# Changing a minibinder against a glyoxalase-family protein

The starting design was a 90-residue minibinder that laid a strand, a helix and its tail against a glyoxalase/fosfomycin resistance/dioxygenase domain-containing protein from Bacillota. All structures and shifts in binding described here were computed, not measured.

Target sequence: MQNKVRIMLYVSDVMQHAMFWQENFQADIVEEIDLQEGYKNIVLGLAPTIELSLFDKAFITKYSPEVADNVPSLMLYRTDFFELHERMAQAMEIVEVNGTQTFAFPDPDGHYFVVAKG

Starting binder: GFEDITFAAWAARIRAQIADDPEVAEEIIDAVEALLDFFGLEVAELAAFVIQVVYDDEDGDFRYIDVFIDSDGRLHGPKVSEDNKPQKRN

Backbone model:
């Protein structure tokens, strides 16, 4: 059975961020888990074995405070790079890094990630 | 800047750190390799990743390995569990 790796992302609003990733990156929901106190964990598929796991930061602050402020650095390779750049109103200007065209973008919480041309 | 550690050297360090549970060490190493390949990263660039490795055990039950990789590339944990829910810290 193929193993999976999930990158944790702690956000102010899990549903808002799930919609953001679905709309911009076609990251479909692969799992939705009810947690204590009415919180939810939503897992999104970035690739067959690579998943993005969204938790409310408020929940993580309560249950795992030592990691609640972590924000990973992600670079997302996309074949629709230019189309994505055009449709993301808050996408930064395209720059070349080590021979690869890239742009940065903020998520709904204002944390920045990078798209690279695939 | 970050230390220029190779993946092989990093993996050897993880095996030594988790020497008491080599199956868990190998699952983490395999997961990190897949993550690095997907994002086009070097292992020295894994600052502040919190990850969960999901795999089947011999009985077909899911196992979850929670790890934190800090800004120096050091692995904290692992925490192995049979459910996908964070535990409240006391």
């Amino acid at each position: 059975m193929q193993n999976k790796v999930r990158i944790m992302l702690y956000v102010s609003d899990v549903m808002q961020h799930a919609m953001f990733w679905q709309e911009n990156f076609q990251a479909d929901i692969v799992e939705e888990i009810d947690l204590q106190e009415g919180y939810k964990n939503i897992v999104l598929g970035l690739a067959p074995t690579i998943e993005l796991s969204l938790f409310d930061k408020a929940f993580i602050t309560k249950y795992s405070p030592e990691v609640a402020d972590n924000v990973p650095s992600l670079m997302l390779y996309r074949t629709d790079f230019f189309e994505l750049h055009e449709r993301m109103a808050q996408a930064m200007e395209i720059v070349e890094v080590n021979g690869t065209q890239t742009f940065a973008f903020p998520d709904p919480d204002g944390h920045y990630f990078v798209v690279a041309k695939g | 800047g970050f230390e220029d550690i190779t993946f092989a050297a990093w993996a050897a360090r993880i095996r030594a750190q988790i020497a008491d549970d080599p199956e868990v060490a190998e699952e983490i190493i395999d997961a990190v390799e897949a993550l690095l390949d997907f994002f086009g990263l070097e292992v020295a660039e894994l600052a502040a990743f919190v990850i969960q490795v999901v795999y089947d055990d011999e009985d077909g039950d899911f196992r979850y390995i929670d790890v934190f990789i800090d800004s120096d590339g050091r692995l904290h944990g692992p925490k192995v569990s049979e459910d996908n829910k964070p535990q409240k810290r006391n």

The binder's first strand paired with a target strand, with backbone hydrogen bonds running from Val50, Gln52 and Val54 to target Met8, Arg6 and Lys4. Its second helix set Leu35, Phe38 and Phe39 against a hydrophobic patch including target Val5, Ile7 and Ile50, while its tail reached target Phe55, Phe59 and Tyr63. Each candidate was compared with the parent sequence, the best design at that point.

## p.Arg89Phe

The p.Arg89Phe variant was predicted to bind much more strongly. In the binder's tail, arginine had only grazed target Tyr63. Phenylalanine rested against target Glu66 and formed a backbone hydrogen bond to it, suggesting that the ring helped seat the tail along this target loop. The change was carried forward.

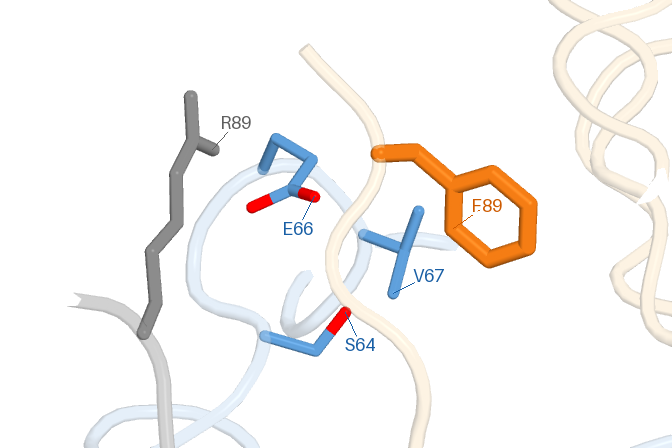
The p.Arg89Phe change with the old binder laid onto the new pose, showing the old side chain in gray, the new in orange, and target Ser64, Glu66 and Val67 in blue. Only one of the repeated predictions is pictured each time, with dashes for its possible hydrogen bonds; a bond that most other predictions lack is treated as absent in the text.

## p.Glu27Leu and p.Gln87Tyr

The candidate with p.Glu27Leu and p.Gln87Tyr was modelled as about equally effective, so the parent sequence stayed. Leu27 gave up the helix's hydrogen bond to target Asn3, which appeared dispensable. In the tail, Tyr87 kept the backbone hydrogen bond to target Ser64, an interaction that needs no particular side chain.

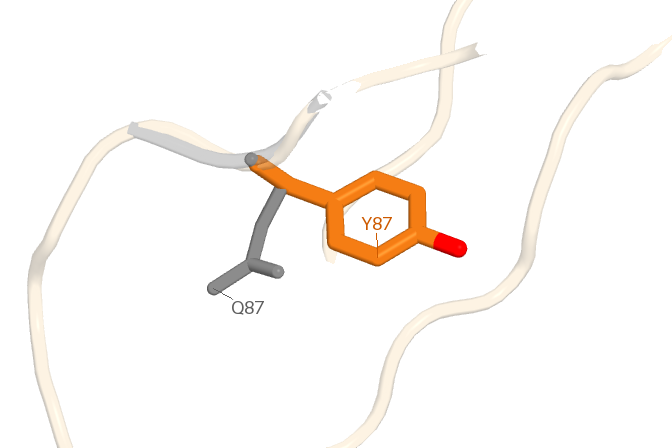
The p.Gln87Tyr change, with no target residue near enough to draw.

## p.Phe49Ile and p.Val50Met

With p.Phe49Ile and p.Val50Met, predicted binding got much worse. On the first strand, the smaller Ile49 still met target Ile7 and Pro72 but no longer reached Leu74. Met50 preserved the backbone pairing yet lost target Val67. Either loss of hydrophobic contact could have contributed.

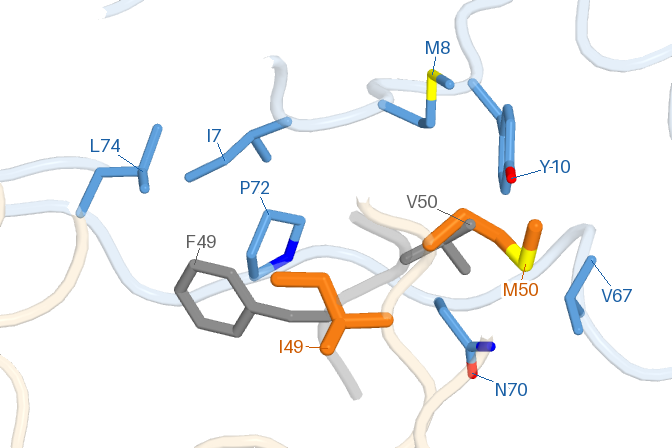
The p.Phe49Ile and p.Val50Met changes among target Ile7, Met8, Val67, Pro72 and Leu74.

## p.Phe49Val and p.Ile51Arg

Next came p.Phe49Val with p.Ile51Arg. This binder was expected to bind far more weakly, and it could not be placed reliably on the target. Valine removed the ring that had touched target Ile7, Pro72 and Leu74, while arginine put a positive charge near target Val5 and Arg6. Both were plausible liabilities.

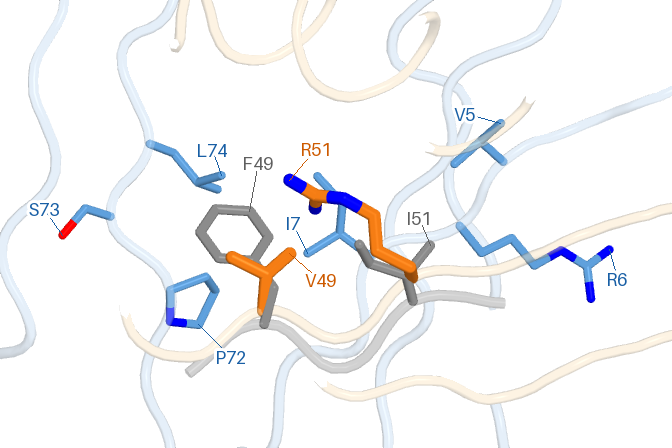
The p.Phe49Val and p.Ile51Arg changes laid onto the earlier pose, near target Val5, Arg6, Ile7 and Leu74.

## p.Leu41Pro, p.Ala48Gly, p.Phe49Ile and p.Val54Ala

The variant combining p.Leu41Pro, p.Ala48Gly, p.Phe49Ile and p.Val54Ala was predicted to bind less strongly. Ile49 again fell short of target Leu74, and Ala54 kept its backbone pairing but lost contact with target Arg6. Pro41 gave up a faint loop contact with target Ser73. Gly48 gained a backbone hydrogen bond to target Asn70, apparently too little to compensate.

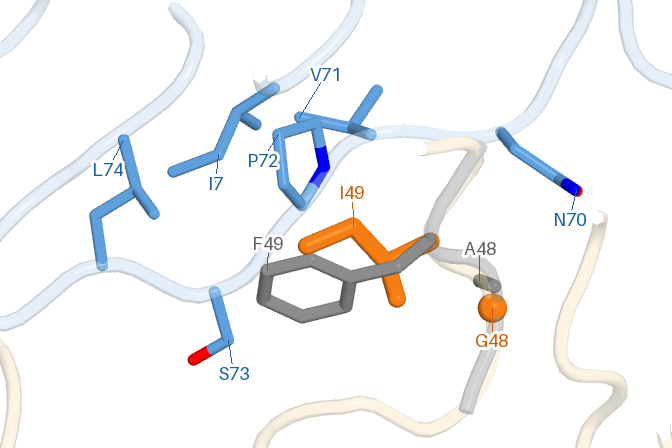
The p.Phe49Ile and p.Ala48Gly changes beside target Ile7, Asn70, Pro72 and Leu74.

## p.Leu35Ile and p.Ala48Gly

Together, p.Leu35Ile and p.Ala48Gly made a stronger predicted binder, and both were kept. On the helix, Ile35 held on to target Val5 and Ile7 but lost Ile50. On the strand, Gly48 only brushed target Asn70, where alanine had sat more closely. These contacts did not explain the gain, and neither change was tested alone.

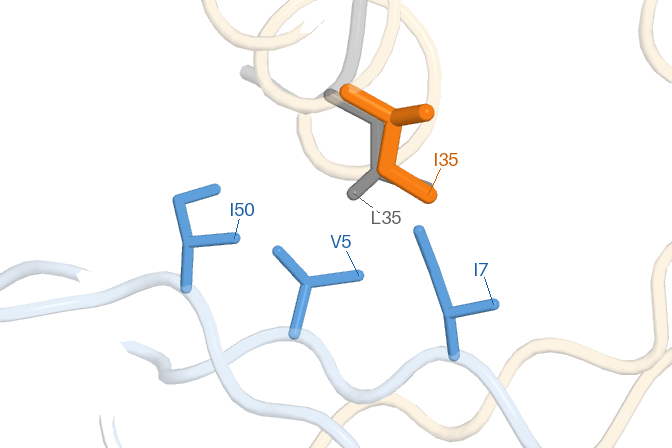
The p.Leu35Ile change with target Val5, Ile7 and Ile50.

## p.Phe49Trp and p.Lys85Ser

When it came to p.Phe49Trp and p.Lys85Ser, computed binding stayed about where it was, and neither was adopted. Tryptophan lost target Ser73 but, like phenylalanine, reached target Ile7, Pro72 and Leu74, suggesting that this patch accepted either aromatic side chain. Binder position 85 made no lasting contact before or after.

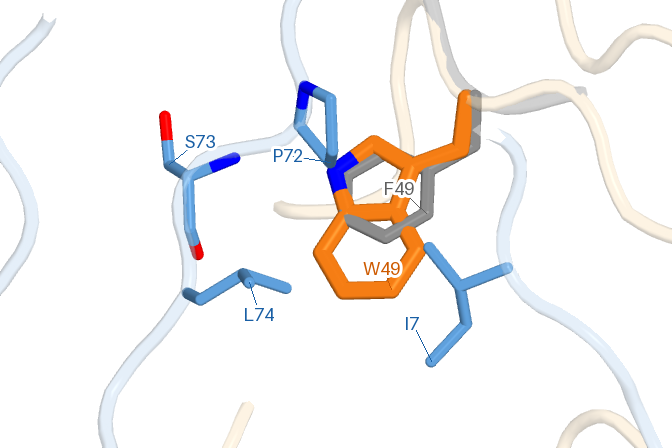
The p.Phe49Trp change against target Ile7, Pro72, Ser73 and Leu74.

## p.Phe38Ala, p.Val50Asn, p.Lys88Phe and p.Phe89Ser

Another candidate combined p.Phe38Ala, p.Val50Asn, p.Lys88Phe and p.Phe89Ser. It was modelled as binding far more weakly. Ala38 lost target Leu46 and Ala47, the polar Asn50 gained a hydrogen bond to target Tyr10 but lost Val67, and Ser89 scarcely reached target Glu66. Phe88 traded a hydrogen bond to the backbone of target Tyr63 for contacts including target Phe55 and Ile60. The lost packing probably outweighed these additions.

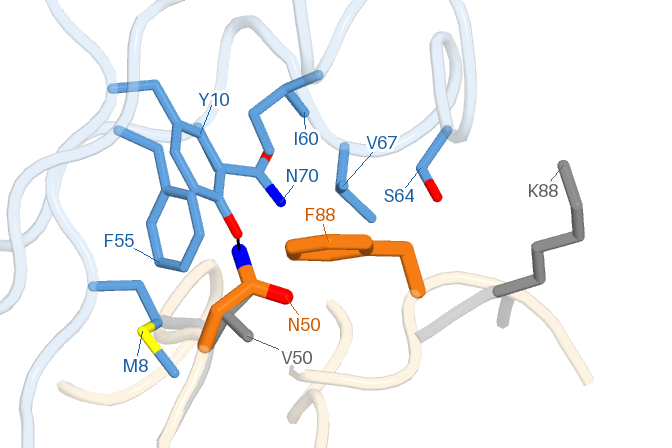
The p.Val50Asn and p.Lys88Phe changes among target Met8, Tyr10, Phe55, Ile60 and Val67.

## p.Ala31Leu and p.Gln52Ser

The p.Ala31Leu and p.Gln52Ser variant was expected to bind much less strongly. Gln52 had stretched along target Arg6 and Met8, its side chain hydrogen bonding to the arginine. The short serine retained only the backbone pairing. Leu31 added contact with target Lys4, though its bulk on the helix may have carried a cost too.

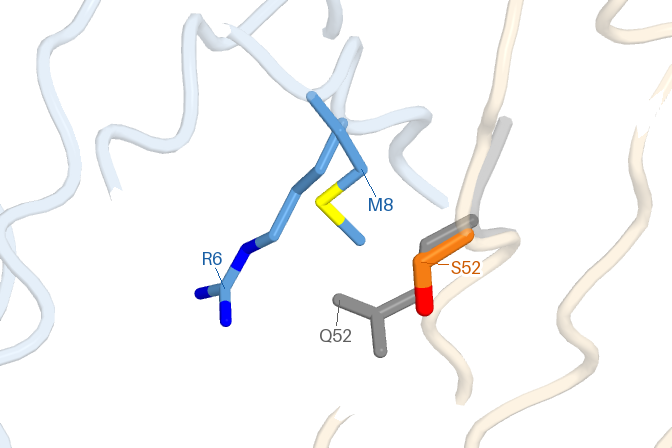
The p.Gln52Ser change beside target Arg6 and Met8.

## p.Val50Phe

As a variant of the parent sequence, p.Val50Phe was a far weaker predicted binder. The ring still met target Met8 and Tyr10 but lost Val67, as methionine and asparagine had. The binder's tail also lost contacts with target Tyr63 and Glu66. A compact, branched, nonpolar side chain seemed to fit best between the target's strand and this loop.

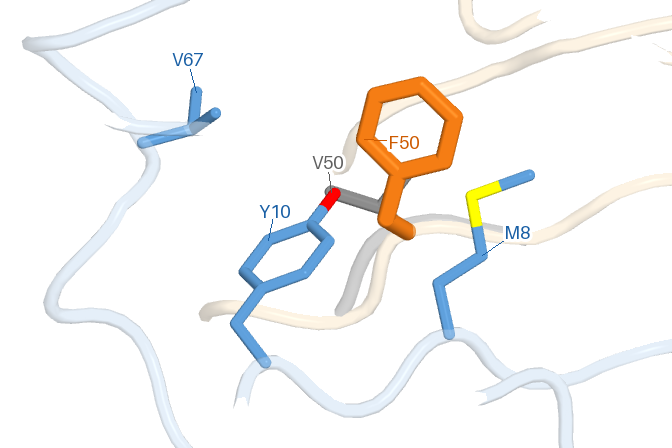
The p.Val50Phe change with target Met8, Tyr10 and Val67.

## p.Asp4Asn

With p.Asp4Asn, modelled binding was essentially unchanged, and the parent sequence stayed. This loop position had no stable target contact in either form, which was probably why removing its charge mattered little.

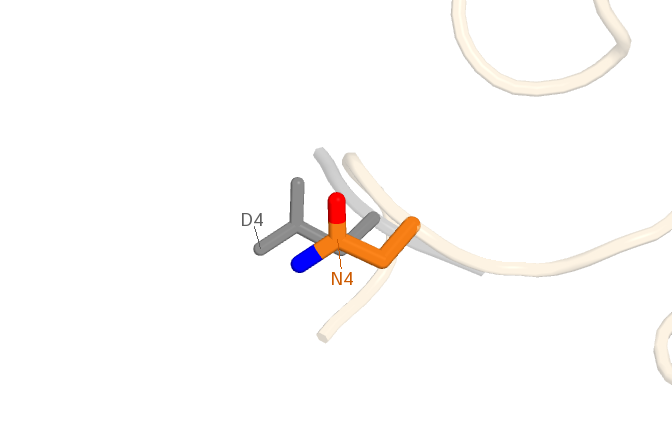
The p.Asp4Asn change, with no target residue close enough to show.

## p.Gln52Leu and p.Phe89Lys

The next candidate paired p.Gln52Leu with p.Phe89Lys. It was predicted to bind far more weakly. Leucine preserved the backbone pairing and lay against target Arg6 and Met8, but could not supply glutamine's side-chain hydrogen bond. Lys89 let go of target Glu66. The damage could have come from the strand, the tail or both.

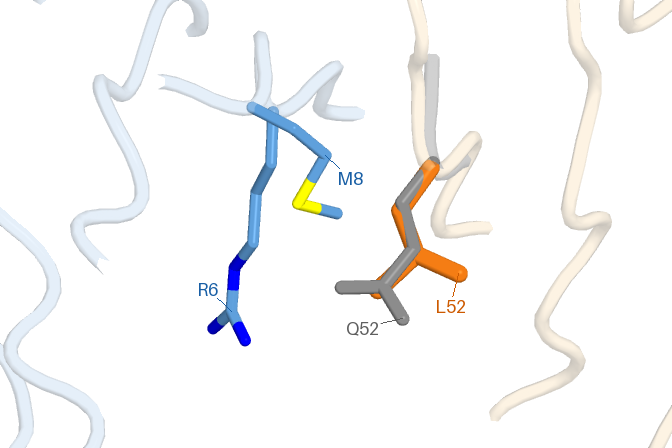
The p.Gln52Leu change next to target Arg6 and Met8.

## p.Glu27Ser, p.Ile35Ala, p.Gly40Tyr and p.Gly48Ala

The variant carrying p.Glu27Ser, p.Ile35Ala, p.Gly40Tyr and p.Gly48Ala was computed to bind much less strongly, and its placement was uncertain. Ala35 may have left a gap over target Val5 and Ile7, while Tyr40 may have crowded a binder loop near target Tyr77. Ser27 shortened the side chain that had bonded to target Asn3, and Ala48 restored a methyl group near target Asn70. No single cause could be isolated.

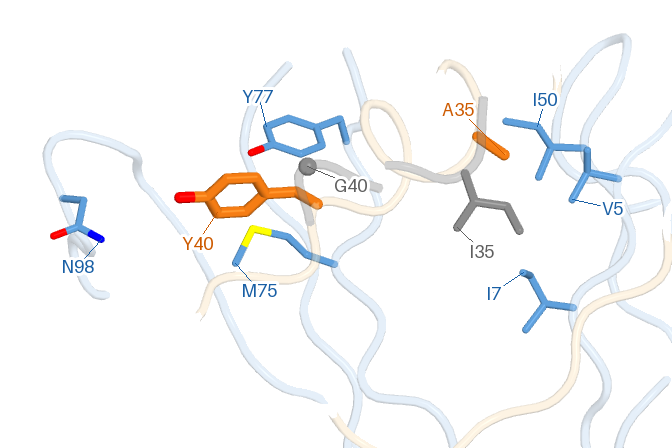
The p.Ile35Ala and p.Gly40Tyr changes with target Val5, Ile7, Ile50, Met75 and Tyr77.

## p.Thr6Ser, p.Glu27Leu, p.Glu58Asp and p.Phe62Arg

The combination of p.Thr6Ser, p.Glu27Leu, p.Glu58Asp and p.Phe62Arg was a stronger predicted binder and became the parent sequence. On the second strand, Arg62 reached target Met1, whereas phenylalanine had made no lasting contact. Leu27 again gave up the hydrogen bond to target Asn3, and binder loop positions 6 and 58 stayed out of the interface. The new contact may have helped, but the credit belonged to the set.

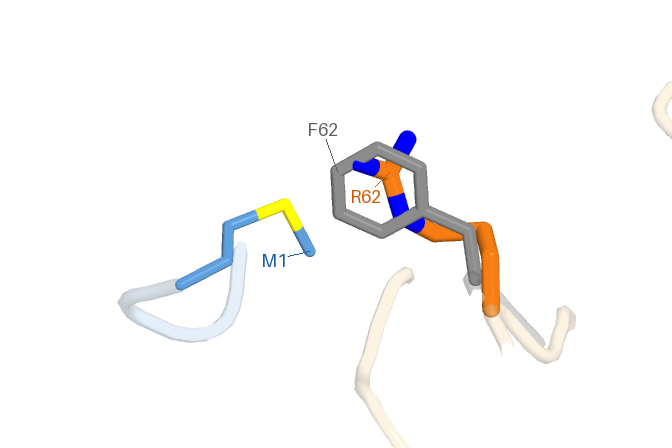
The p.Phe62Arg change beside target Met1.

## p.Phe68Leu and p.Asn84Gly

For p.Phe68Leu and p.Asn84Gly, predicted binding held roughly level, and neither was kept. Leu68, on the second strand, retained target Val67 but lost Asn70. Gly84 shed both the contact with target Ile33 and a hydrogen bond to target Asn41, suggesting that these interactions contributed little.

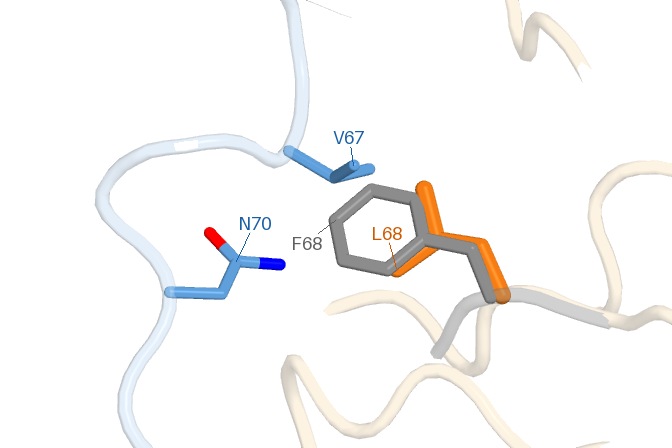
The p.Phe68Leu change near target Val67 and Asn70.

## p.Phe38Met, p.Phe68Gln, p.Phe89Lys and p.Asn90Lys

Then came p.Phe38Met, p.Phe68Gln, p.Phe89Lys and p.Asn90Lys. This binder was expected to bind more weakly than the parent sequence. The nonpolar Met38 kept phenylalanine's contacts with target Leu46, Ala47 and Ile50, but Gln68 only skimmed target Val67 and Asn70. Both new lysines lost their predecessors' backbone hydrogen bonds to target Glu66. Despite the opposite charges, lysine seemed a poor partner for that glutamate.

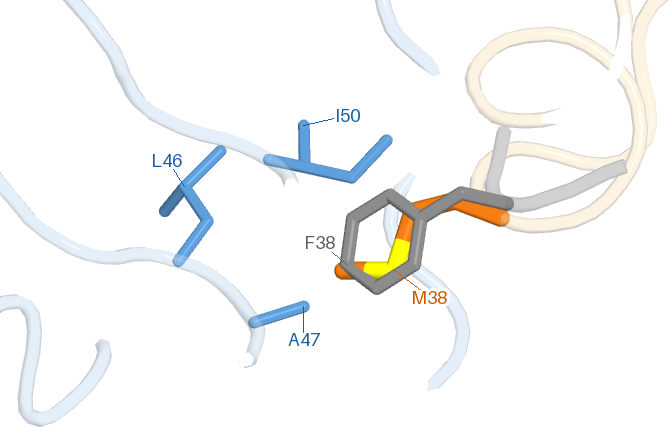
The p.Phe38Met change against target Leu46, Ala47 and Ile50.

## p.Phe38Gly, p.Phe49Trp, p.Ile51Lys and p.Phe89Asp

The variant with p.Phe38Gly, p.Phe49Trp, p.Ile51Lys and p.Phe89Asp was predicted to bind far less strongly, and no dependable arrangement emerged. Trp49 had been tolerated earlier, so suspicion fell on the others. Gly38 stripped a ring from the helix, Lys51 put positive charge near target Arg6, and Asp89 put negative charge near target Glu66.

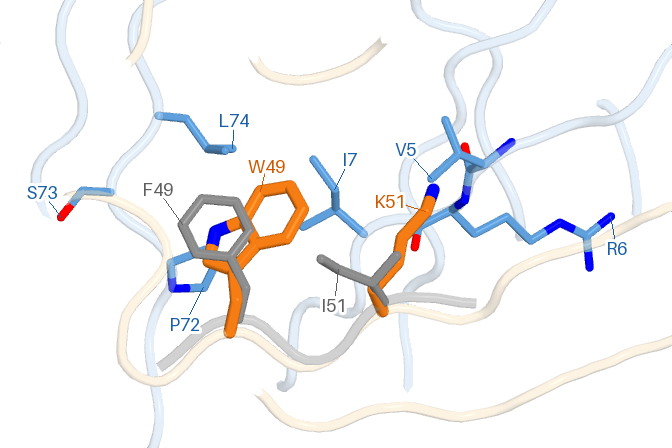
The p.Phe49Trp and p.Ile51Lys changes laid onto the earlier pose, near target Val5, Arg6, Ile7 and Leu74.

## The best design and what the target favored

The best design carried p.Thr6Ser, p.Glu27Leu, p.Leu35Ile, p.Ala48Gly, p.Glu58Asp, p.Phe62Arg and p.Arg89Phe. It was predicted to bind far better than the start, with a confidently modelled interface.

Final binder: GFEDISFAAWAARIRAQIADDPEVAELIIDAVEAILDFFGLEVAELAGFVIQVVYDDDDGDRRYIDVFIDSDGRLHGPKVSEDNKPQKFN

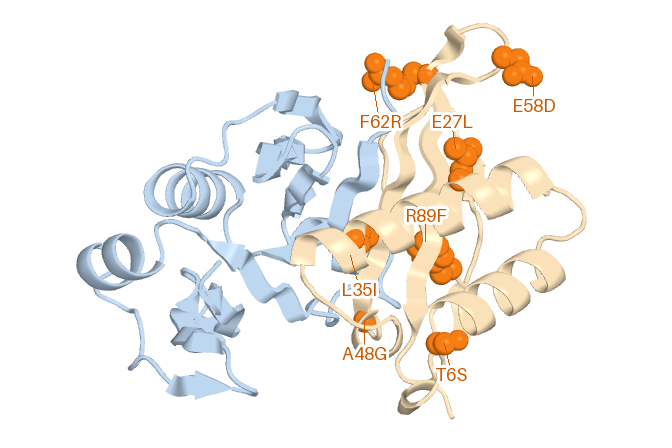
The final complex, with the target pale blue, the binder pale orange and side chains that differ from the start as orange spheres.

The predictions favored a binder strand paired with target Lys4, Arg6 and Met8. That strand did best with an aromatic residue at 49 to reach target Leu74, a compact valine at 50 to meet target Val67, and glutamine at 52 to lie along target Arg6 and hydrogen bond to it. On the binder's helix, they favored substantial nonpolar side chains at 35 and 38, alongside the never-varied Phe39. In the tail, phenylalanine at 89 against target Glu66 gave the only gain traceable to a single change.

Candidates fared worse in the predictions when they put a smaller aliphatic residue at binder position 49, replaced Val50 or Gln52, cut 35 or 38 down to a tiny side chain, placed a charge at 51, or made 89 polar. Most of those changes came in groups, so the firmest warning was against a bulky ring at position 50.